Substitutions in a nanobody against acylphosphatase

The target is an acylphosphatase, or possibly one domain of it, from the Patescibacteria group.

Target sequence: MSEKQSELHCIVTGRVQGVAYRNFVQAIAVDLSIKGFVANLPDGSVEVLAQGEYGVLKVFKNHLQKGPTEARVGTIYEEWREPSKEFERFTIL

Starting nanobody: DVQLQASGGGSVQAGGSLRLSCVASQNISSFNSLGWYRQVPGSQRERVALIYGGFIFYAGSVEGRFTISRDNAKNSIYLQMNNLKPEDSAVYYCRAARGTSYWGQGTQVTVSS

The two are predicted to dock like this:
Amino acid sequence: MSEKQSELHCIVTGRVQGVAYRNFVQAIAVDLSIKGFVANLPDGSVEVLAQGEYGVLKVFKNHLQKGPTEARVGTIYEEWREPSKEFERFTIL
Amino acid sequence: DVQLQASGGGSVQAGGSLRLSCVASQNISSFNSLGWYRQVPGSQRERVALIYGGFIFYAGSVEGRFTISRDNAKNSIYLQMNNLKPEDSAVYYCRAARGTSYWGQGTQVTVSS
Repeated sequence: MSEKQSELHCIVTGRVQGVAYRNFVQAIAVDLSIKGFVANLPDGSVEVLAQGEYGVLKVFKNHLQKGPTEARVGTIYEEWREPSKEFERFTIL
Repeated sequence: DVQLQASGGGSVQAGGSLRLSCVASQNISSFNSLGWYRQVPGSQRERVALIYGGFIFYAGSVEGRFTISRDNAKNSIYLQMNNLKPEDSAVYYCRAARGTSYWGQGTQVTVSS
């Protein structure tokens, strides 16, 4: 019996590229069994798409705001969706 | 390397109880995430219970009936399953994670109506 899934899409701004942010995100996603991806965008931001249970995704989002030590996370633009595509794992793109 | 050994599965009638155990080959306090998952043939493995930091999460279908716990001294993770239902029948896997996932081999739980 599958549990209800939510999808969290985030655009993370700030000093978030070249500071191991994507590796940080993937490690947290693995720990929380979240599927999706994280990718650098050309404008210097980071895109995160995460699928999982709503409560778990809330904890995940808090980690995105903290980031690793060398990051300086700015505004996170978040959108909550219904999952439209199934992911098998959490990938760095 | 990390080895996880799950045990405690078996057959019970609906309404019964089982306690699953999972013993790790390494100190379980070194993991960020400890959990139990289950899988019915032909379906994806689904999370049943998770300890992450100070948080504990349960699948809605088991909340109030199942309790995850840990014993650091014994390097063990437990799942107490009460008021079992036929839909709880599955292979149960324990999992530990610290940026990488490590899985036990599973233990079968079968609940008869």

The site spans two helical stretches of the target, one bearing Ala27, Ile28, Val30, Asp31 and Leu32, the other Gly55, Val56, Val59 and His63. Loop residues Ser2, Glu3, Ser33, Glu53 and Glu86 complete it. Numbering runs sequentially along each chain, not by an antibody scheme.

Every structure and binding outcome here is predicted, and none is measured. All substitutions are in the nanobody. Each mutant is built on and compared with the reference, the best design so far, initially the starting nanobody.

Q: Are R95H and G99A predicted to reduce affinity for the target?

A: Yes, greatly. In the reference, CDR3 Arg95 hydrogen-bonds to target Ser33 and the backbone of target Val30 and Asp31, while the Gly99 backbone bonds to Asp31. The mutant cannot be placed reliably. Histidine may lack arginine's reach, though alanine could also disturb the loop.

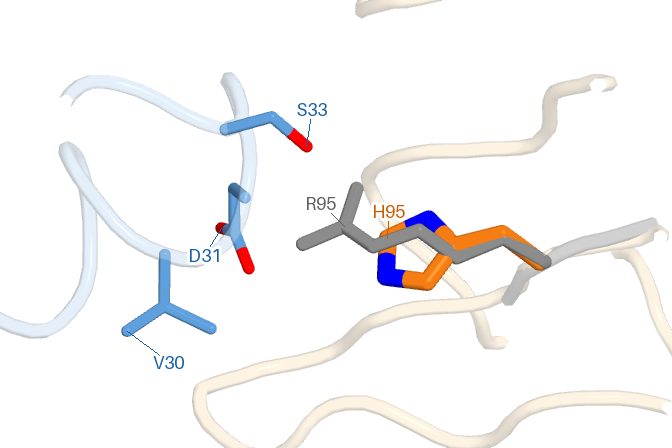
R95H beside target Val30, Asp31 and Ser33, with the old side chain gray, the new one orange and target residues blue. Each close-up shows one of several predicted models, with close polar atoms joined by dashes; a bond that most other predictions lack is treated as absent in the text.

Q: Before F55W and R95M go on the order sheet, are they expected to hurt binding?

A: Yes, predicted binding suffers. CDR2 Trp55 rests on target Val59 as phenylalanine does, but Met95 only grazes target Ser33. Methionine cannot donate arginine's hydrogen bonds, a likely cost that new packing between nanobody Leu50 and target Leu32 apparently fails to repay.

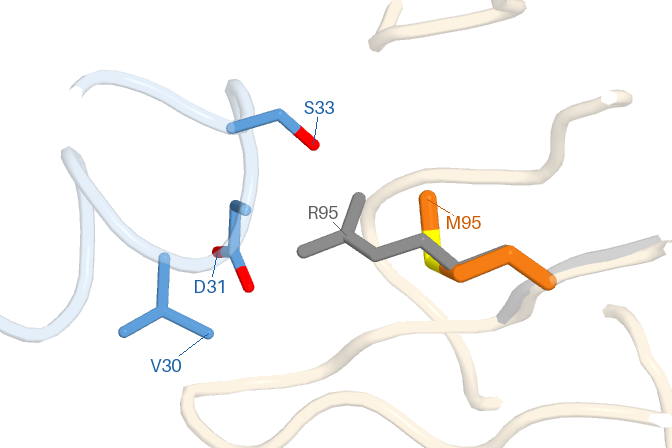
R95M beside target Val30, Asp31 and Ser33.

Q: If Y52F, G53L and T100I are the only differences, does predicted binding stay the same?

A: No, it increases, and this mutant becomes the reference. CDR2 Phe52 loses tyrosine's hydrogen bond to target His63, keeps its packing on Asp31, Leu32, Val59 and His63, and adds Ile28. Leu53 brushes target His63, where glycine has no steady contact, and Ile100, like threonine, skims target Val30. Nanobody Leu50 now meets target Leu32. Extra nonpolar contact may explain the gain, but no single substitution can be credited.

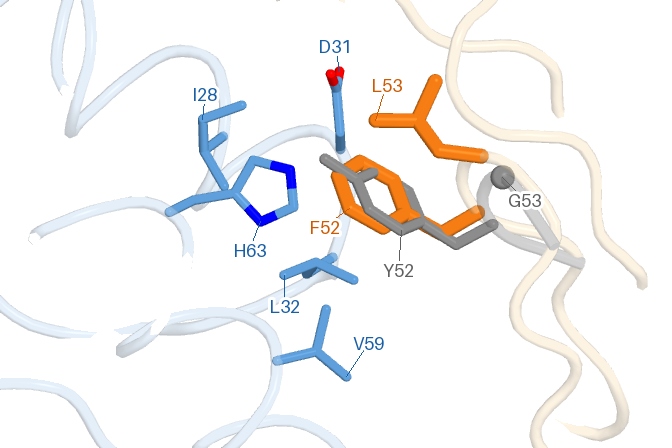
Y52F and G53L with target Ile28, Asp31, Leu32, Val59 and His63.

Q: Do S33A and F52Y strengthen or weaken the modelled complex?

A: Neither appreciably, so the reference stands. CDR1 Ala33 loses serine's hydrogen bond to the target Asp31 backbone but still packs there. Tyr52 trades target Ile28 for the His63 hydrogen bond. Unless the effects cancel, either ring serves and the serine hydroxyl is dispensable.

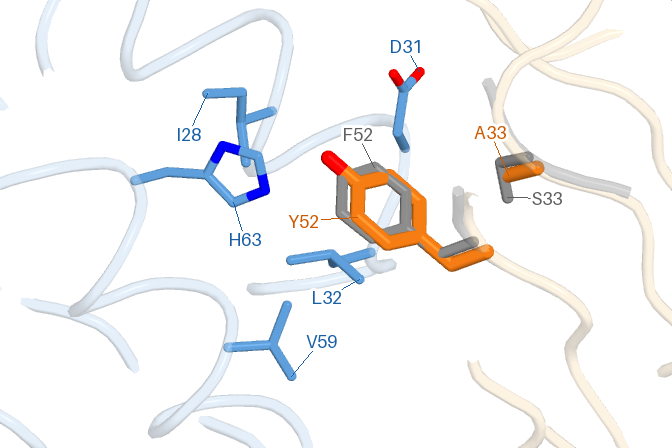
F52Y and S33A with target Ile28, Asp31, Leu32, Val59 and His63.

Q: Do L53F and F57S lower predicted affinity?

A: Yes, sharply. Phe53 packs more fully on target His63 than leucine does, but CDR2 Ser57 hardly reaches target Val56, whereas phenylalanine covers Val56 and Val59. Nanobody Leu50 also leaves target Leu32. A small polar side chain probably serves these valines poorly.

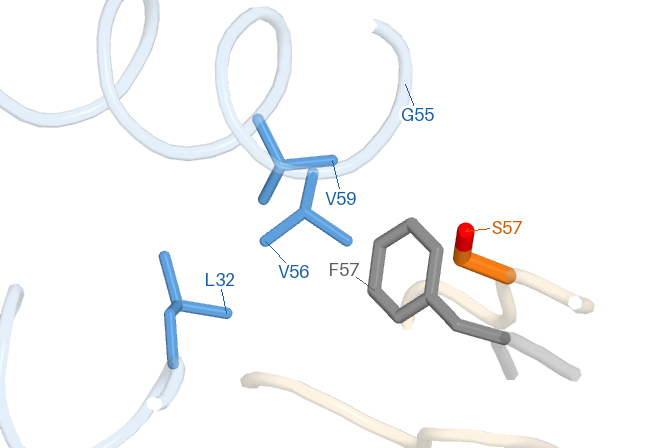
F57S near target Leu32, Gly55, Val56 and Val59.

Q: Would ordering L50Q, F52Y and I100P mean a loss of predicted binding?

A: Yes, a large one, with no dependable bound structure. Tyr52 is tolerated earlier, so suspicion falls on polar glutamine replacing the leucine against target Leu32, or on proline constraining CDR3 near target Val30.

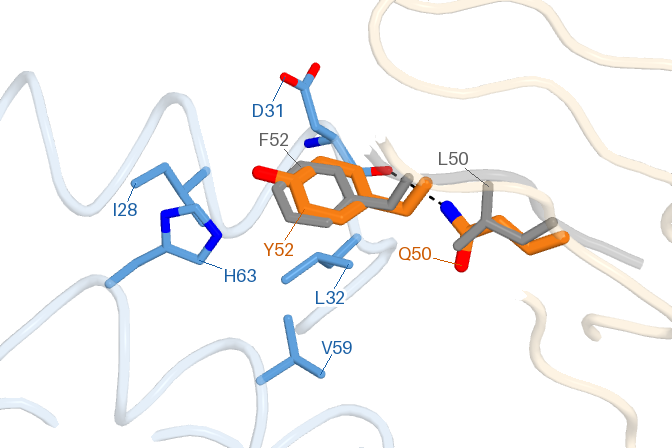
F52Y and L50Q with target Ile28, Asp31, Leu32, Val59 and His63.

Q: With only S33A, F52W and F57L changed, is binding expected to hold steady?

A: No, it is predicted to fall steeply. Ala33 still packs on target Asp31, and Trp52 keeps phenylalanine's contacts while adding a hydrogen bond to Asp31. However, Leu57 only skims target Leu32, Val56 and Val59, and nanobody Arg98 loses its backbone bond to Asp31. Looser packing at 57 or tryptophan's bulk may be responsible.

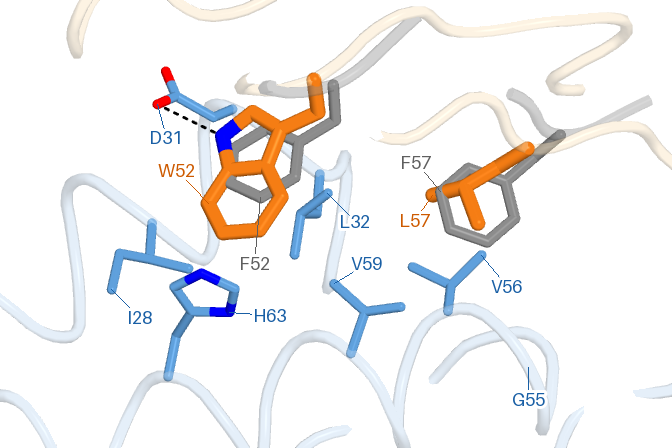
F52W and F57L with target Ile28, Asp31, Leu32, Val56, Val59 and His63.

Q: Do S33G and R98K tighten or loosen the predicted complex?

A: Neither to speak of, and the reference stays. Gly33 gives up serine's hydrogen bond and most contact with target Asp31, while nanobody Asn32 gains packing there. CDR3 Lys98 keeps arginine's bond to Asp31, which comes from the backbone and so need not depend on the side chain.

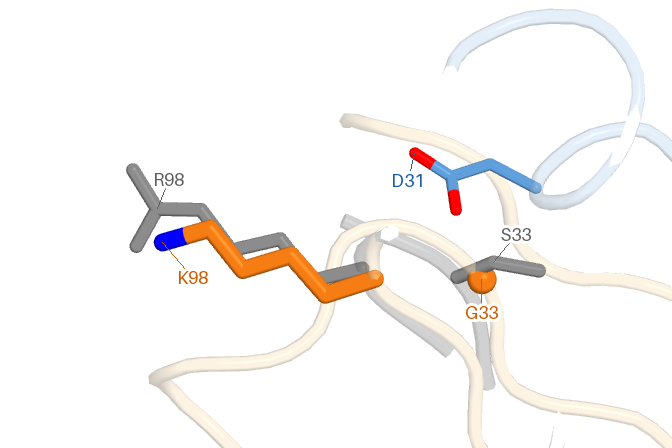
S33G and R98K beside target Asp31.

Q: Are F57Y and R98L expected to reduce affinity?

A: Yes, severely, and the binding mode becomes uncertain. Tyr57 brings a hydroxyl to a ring that lies on target Val56 and Val59. Leu98 removes a positive charge near acidic target Asp31, which lysine preserves. Either could matter.

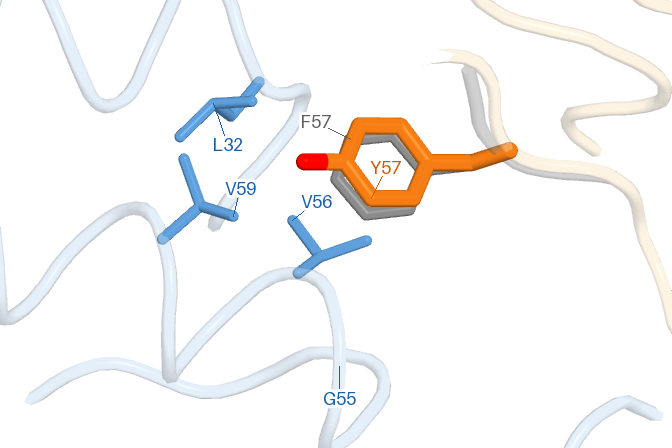
F57Y overlaid on the reference pose, near target Leu32, Gly55, Val56 and Val59.

Q: Before S33Q and F55V are ordered, do the predictions say they hurt binding?

A: Yes, badly, leaving no trustworthy placement. Glutamine may crowd target Asp31 where serine, alanine and glycine fit, and valine may be too short to replace the ring on target Val59.

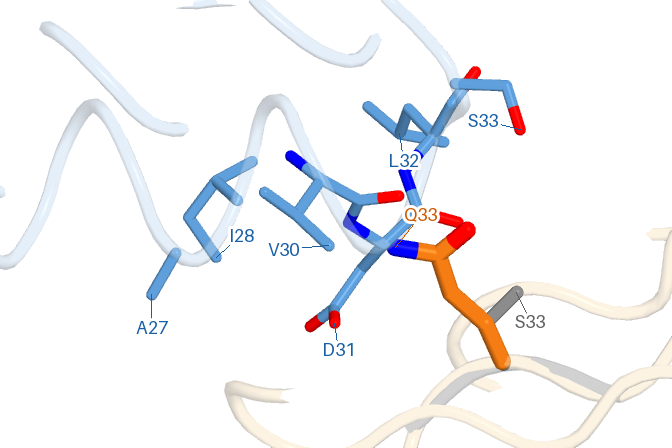
S33Q overlaid on the reference pose, near target Val30, Asp31 and Leu32.

Q: If F55Y and S101A are the sole changes, is predicted binding unchanged?

A: No, it rises, and this mutant is the new reference. Tyr55 lies on target Val59 as phenylalanine does, and CDR3 Ala101, like serine, just brushes target Val30. Framework Ser61 of the nanobody gains a hydrogen bond to target Glu3, but that also appears in the neutral S33A and F52Y mutant. The contacts do not readily explain the gain.

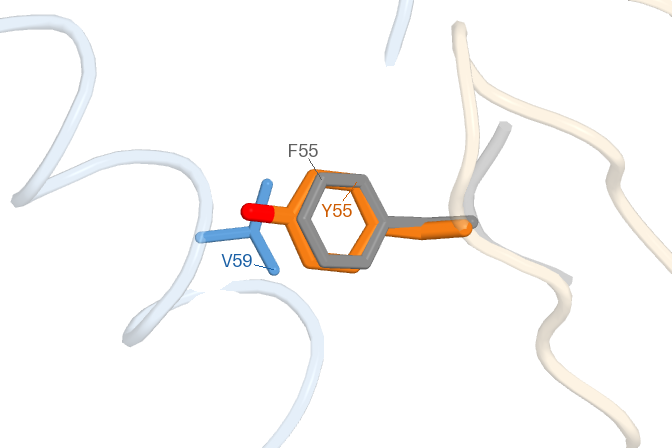
F55Y beside target Val59.

Q: Do N32L, F52L and R95P strengthen or weaken the computed complex?

A: They weaken it greatly, and no reliable arrangement emerges. Leucine cannot make the CDR1 Asn32 hydrogen bond to target Asp31, proline cannot make those of Arg95, and position 52 loses the ring bridging both target helices. Their shares of the loss cannot be separated.

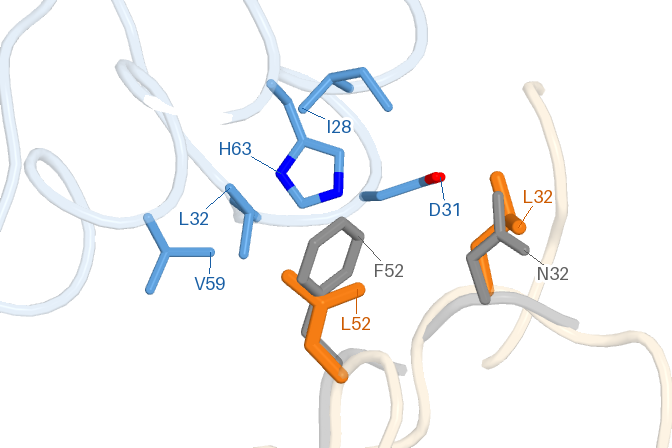
F52L and N32L overlaid on the reference pose, with target Ile28, Asp31, Leu32, Val59 and His63.

Q: Do L50G and I100G cut predicted affinity?

A: Yes, heavily, and the nanobody's position is unresolved. Glycine removes the CDR2 side chain against target Leu32 and the light CDR3 contact with target Val30. A cavity or added backbone flexibility could be the cause.

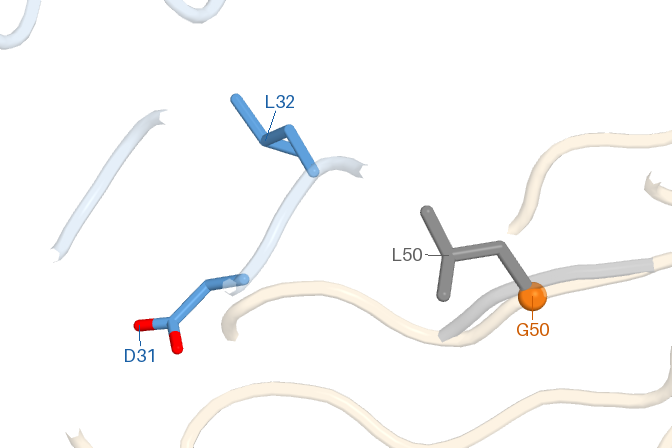
L50G overlaid on the reference pose, near target Asp31 and Leu32.

Q: If N32Y, L50I and F52K go on the order sheet, is binding expected to suffer?

A: Yes, greatly, with no credible docking. Lys52 puts a charge where a ring meets target Ile28, Leu32 and Val59, plausibly the main cost. Yet bulky Tyr32 also replaces a hydrogen-bond partner of target Asp31, and Ile50 branches differently beside Leu32.

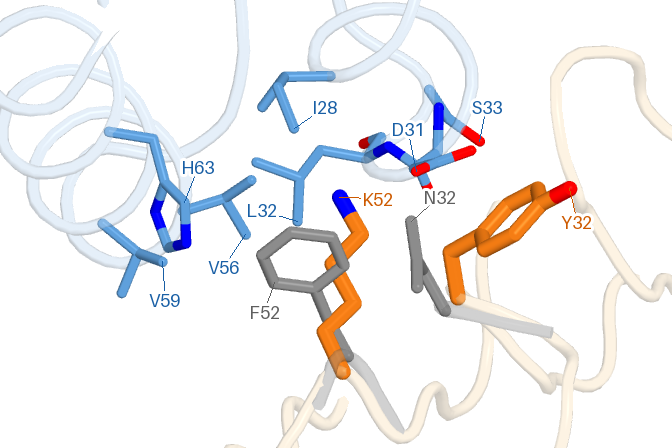
F52K and N32Y overlaid on the reference pose, with target Ile28, Asp31, Leu32, Val59 and His63.

Q: With Y55R, G99D and A101I as the only differences, does predicted binding stay level?

A: No, it drops far, and the modelled complex is unreliable. Asp99 may repel target Asp31, to which glycine's backbone bonds. Arg55 replaces the ring on target Val59 with a charged chain, and Ile101 adds bulk near target Val30.

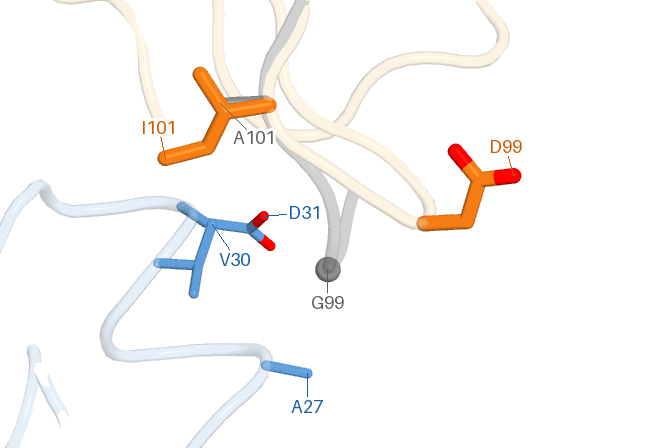
G99D and A101I overlaid on the reference pose, near target Ala27, Val30 and Asp31.

Q: Are A59V, R95N and A97F predicted to strengthen or weaken the complex?

A: They weaken it markedly, leaving its geometry in doubt. Asparagine is polar but probably too short for the bonds Arg95 makes to target Val30, Asp31 and Ser33. Nanobody Val59 and Phe97 may also crowd target Glu3 and Asp31, respectively, where alanines fit.

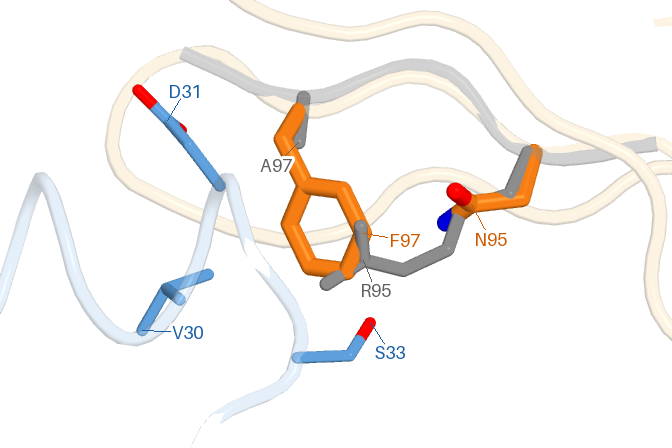
R95N and A97F overlaid on the reference pose, near target Val30, Asp31 and Ser33.

Q: Do F52H and A59Y reduce computed affinity?

A: Yes, by a wide margin. The nanobody shifts, and His52 contacts only target Leu32 and Val56. Tyr59 packs against and hydrogen-bonds to target Glu53, whereas alanine sits by Glu3. Nanobody framework residues Tyr37 and Arg47 lose their hydrogen bonds to target Ser33 and the Leu32 backbone. The new contacts apparently cannot compensate.

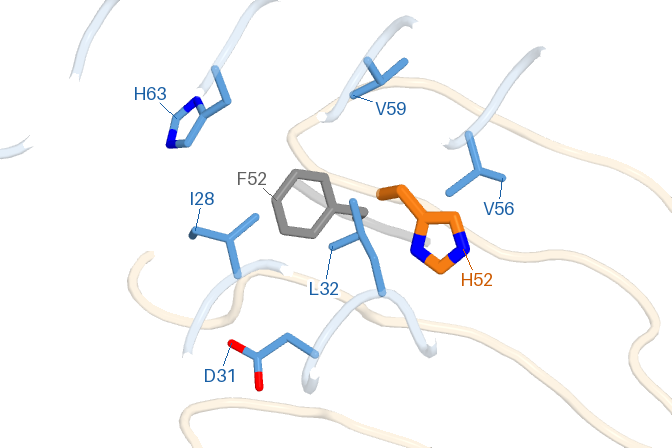
F52H with target Ile28, Asp31, Leu32, Val56, Val59 and His63.

Q: Before L53Q and F57V are ordered, are they predicted to hurt binding?

A: Yes, considerably. Gln53 turns a light touch on target His63 into a hydrogen bond, but Val57 keeps only target Val56, losing Val59. Nanobody Arg95 also loses its bond to target Ser33. As with serine and leucine, reduced coverage at 57 is a plausible cause.

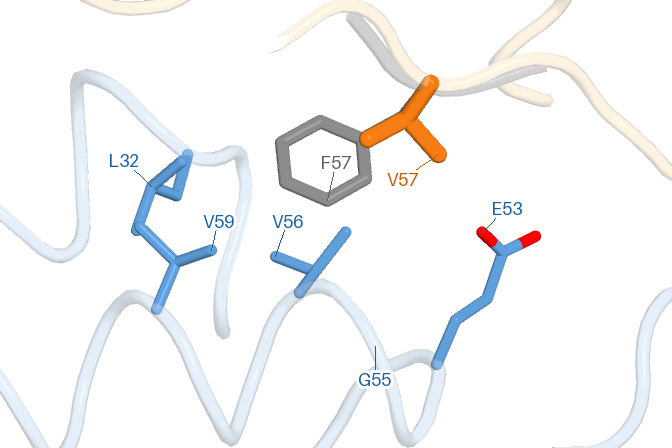
F57V near target Leu32, Glu53, Gly55, Val56 and Val59.

The best design carries Y52F, G53L, F55Y, T100I and S101A. Its interface is confidently modelled, and it is predicted to bind far better than the start.

Final nanobody: DVQLQASGGGSVQAGGSLRLSCVASQNISSFNSLGWYRQVPGSQRERVALIFLGYIFYAGSVEGRFTISRDNAKNSIYLQMNNLKPEDSAVYYCRAARGIAYWGQGTQVTVSS

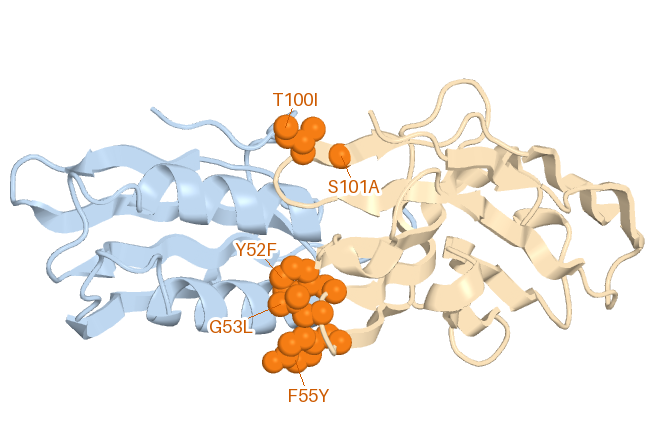
The final complex, with the target pale blue, the nanobody pale orange and side chains that differ from the start as orange spheres.

The predictions favor a binder that covers the target's nonpolar patch at Ile28, Leu32, Val56 and Val59. That means phenylalanine or tyrosine at nanobody position 52, phenylalanine at 57, leucine at 50 and a ring such as tyrosine at 55. They also favor hydrogen bonds around target Val30, Asp31 and Ser33, supplied by nanobody Arg95, Asn32 and the backbone at 98 and 99, with framework Tyr37 and Arg47 alongside. Nanobody position 33 accepts small residues, and 98 accepts arginine or lysine.

Since every mutant combines substitutions, these preferences are inferences. The predictions argue against replacing Arg95 or Phe57, putting charge on the nonpolar patch, crowding target Asp31 or placing an acid beside it, and giving up broad packing for an extra hydrogen bond.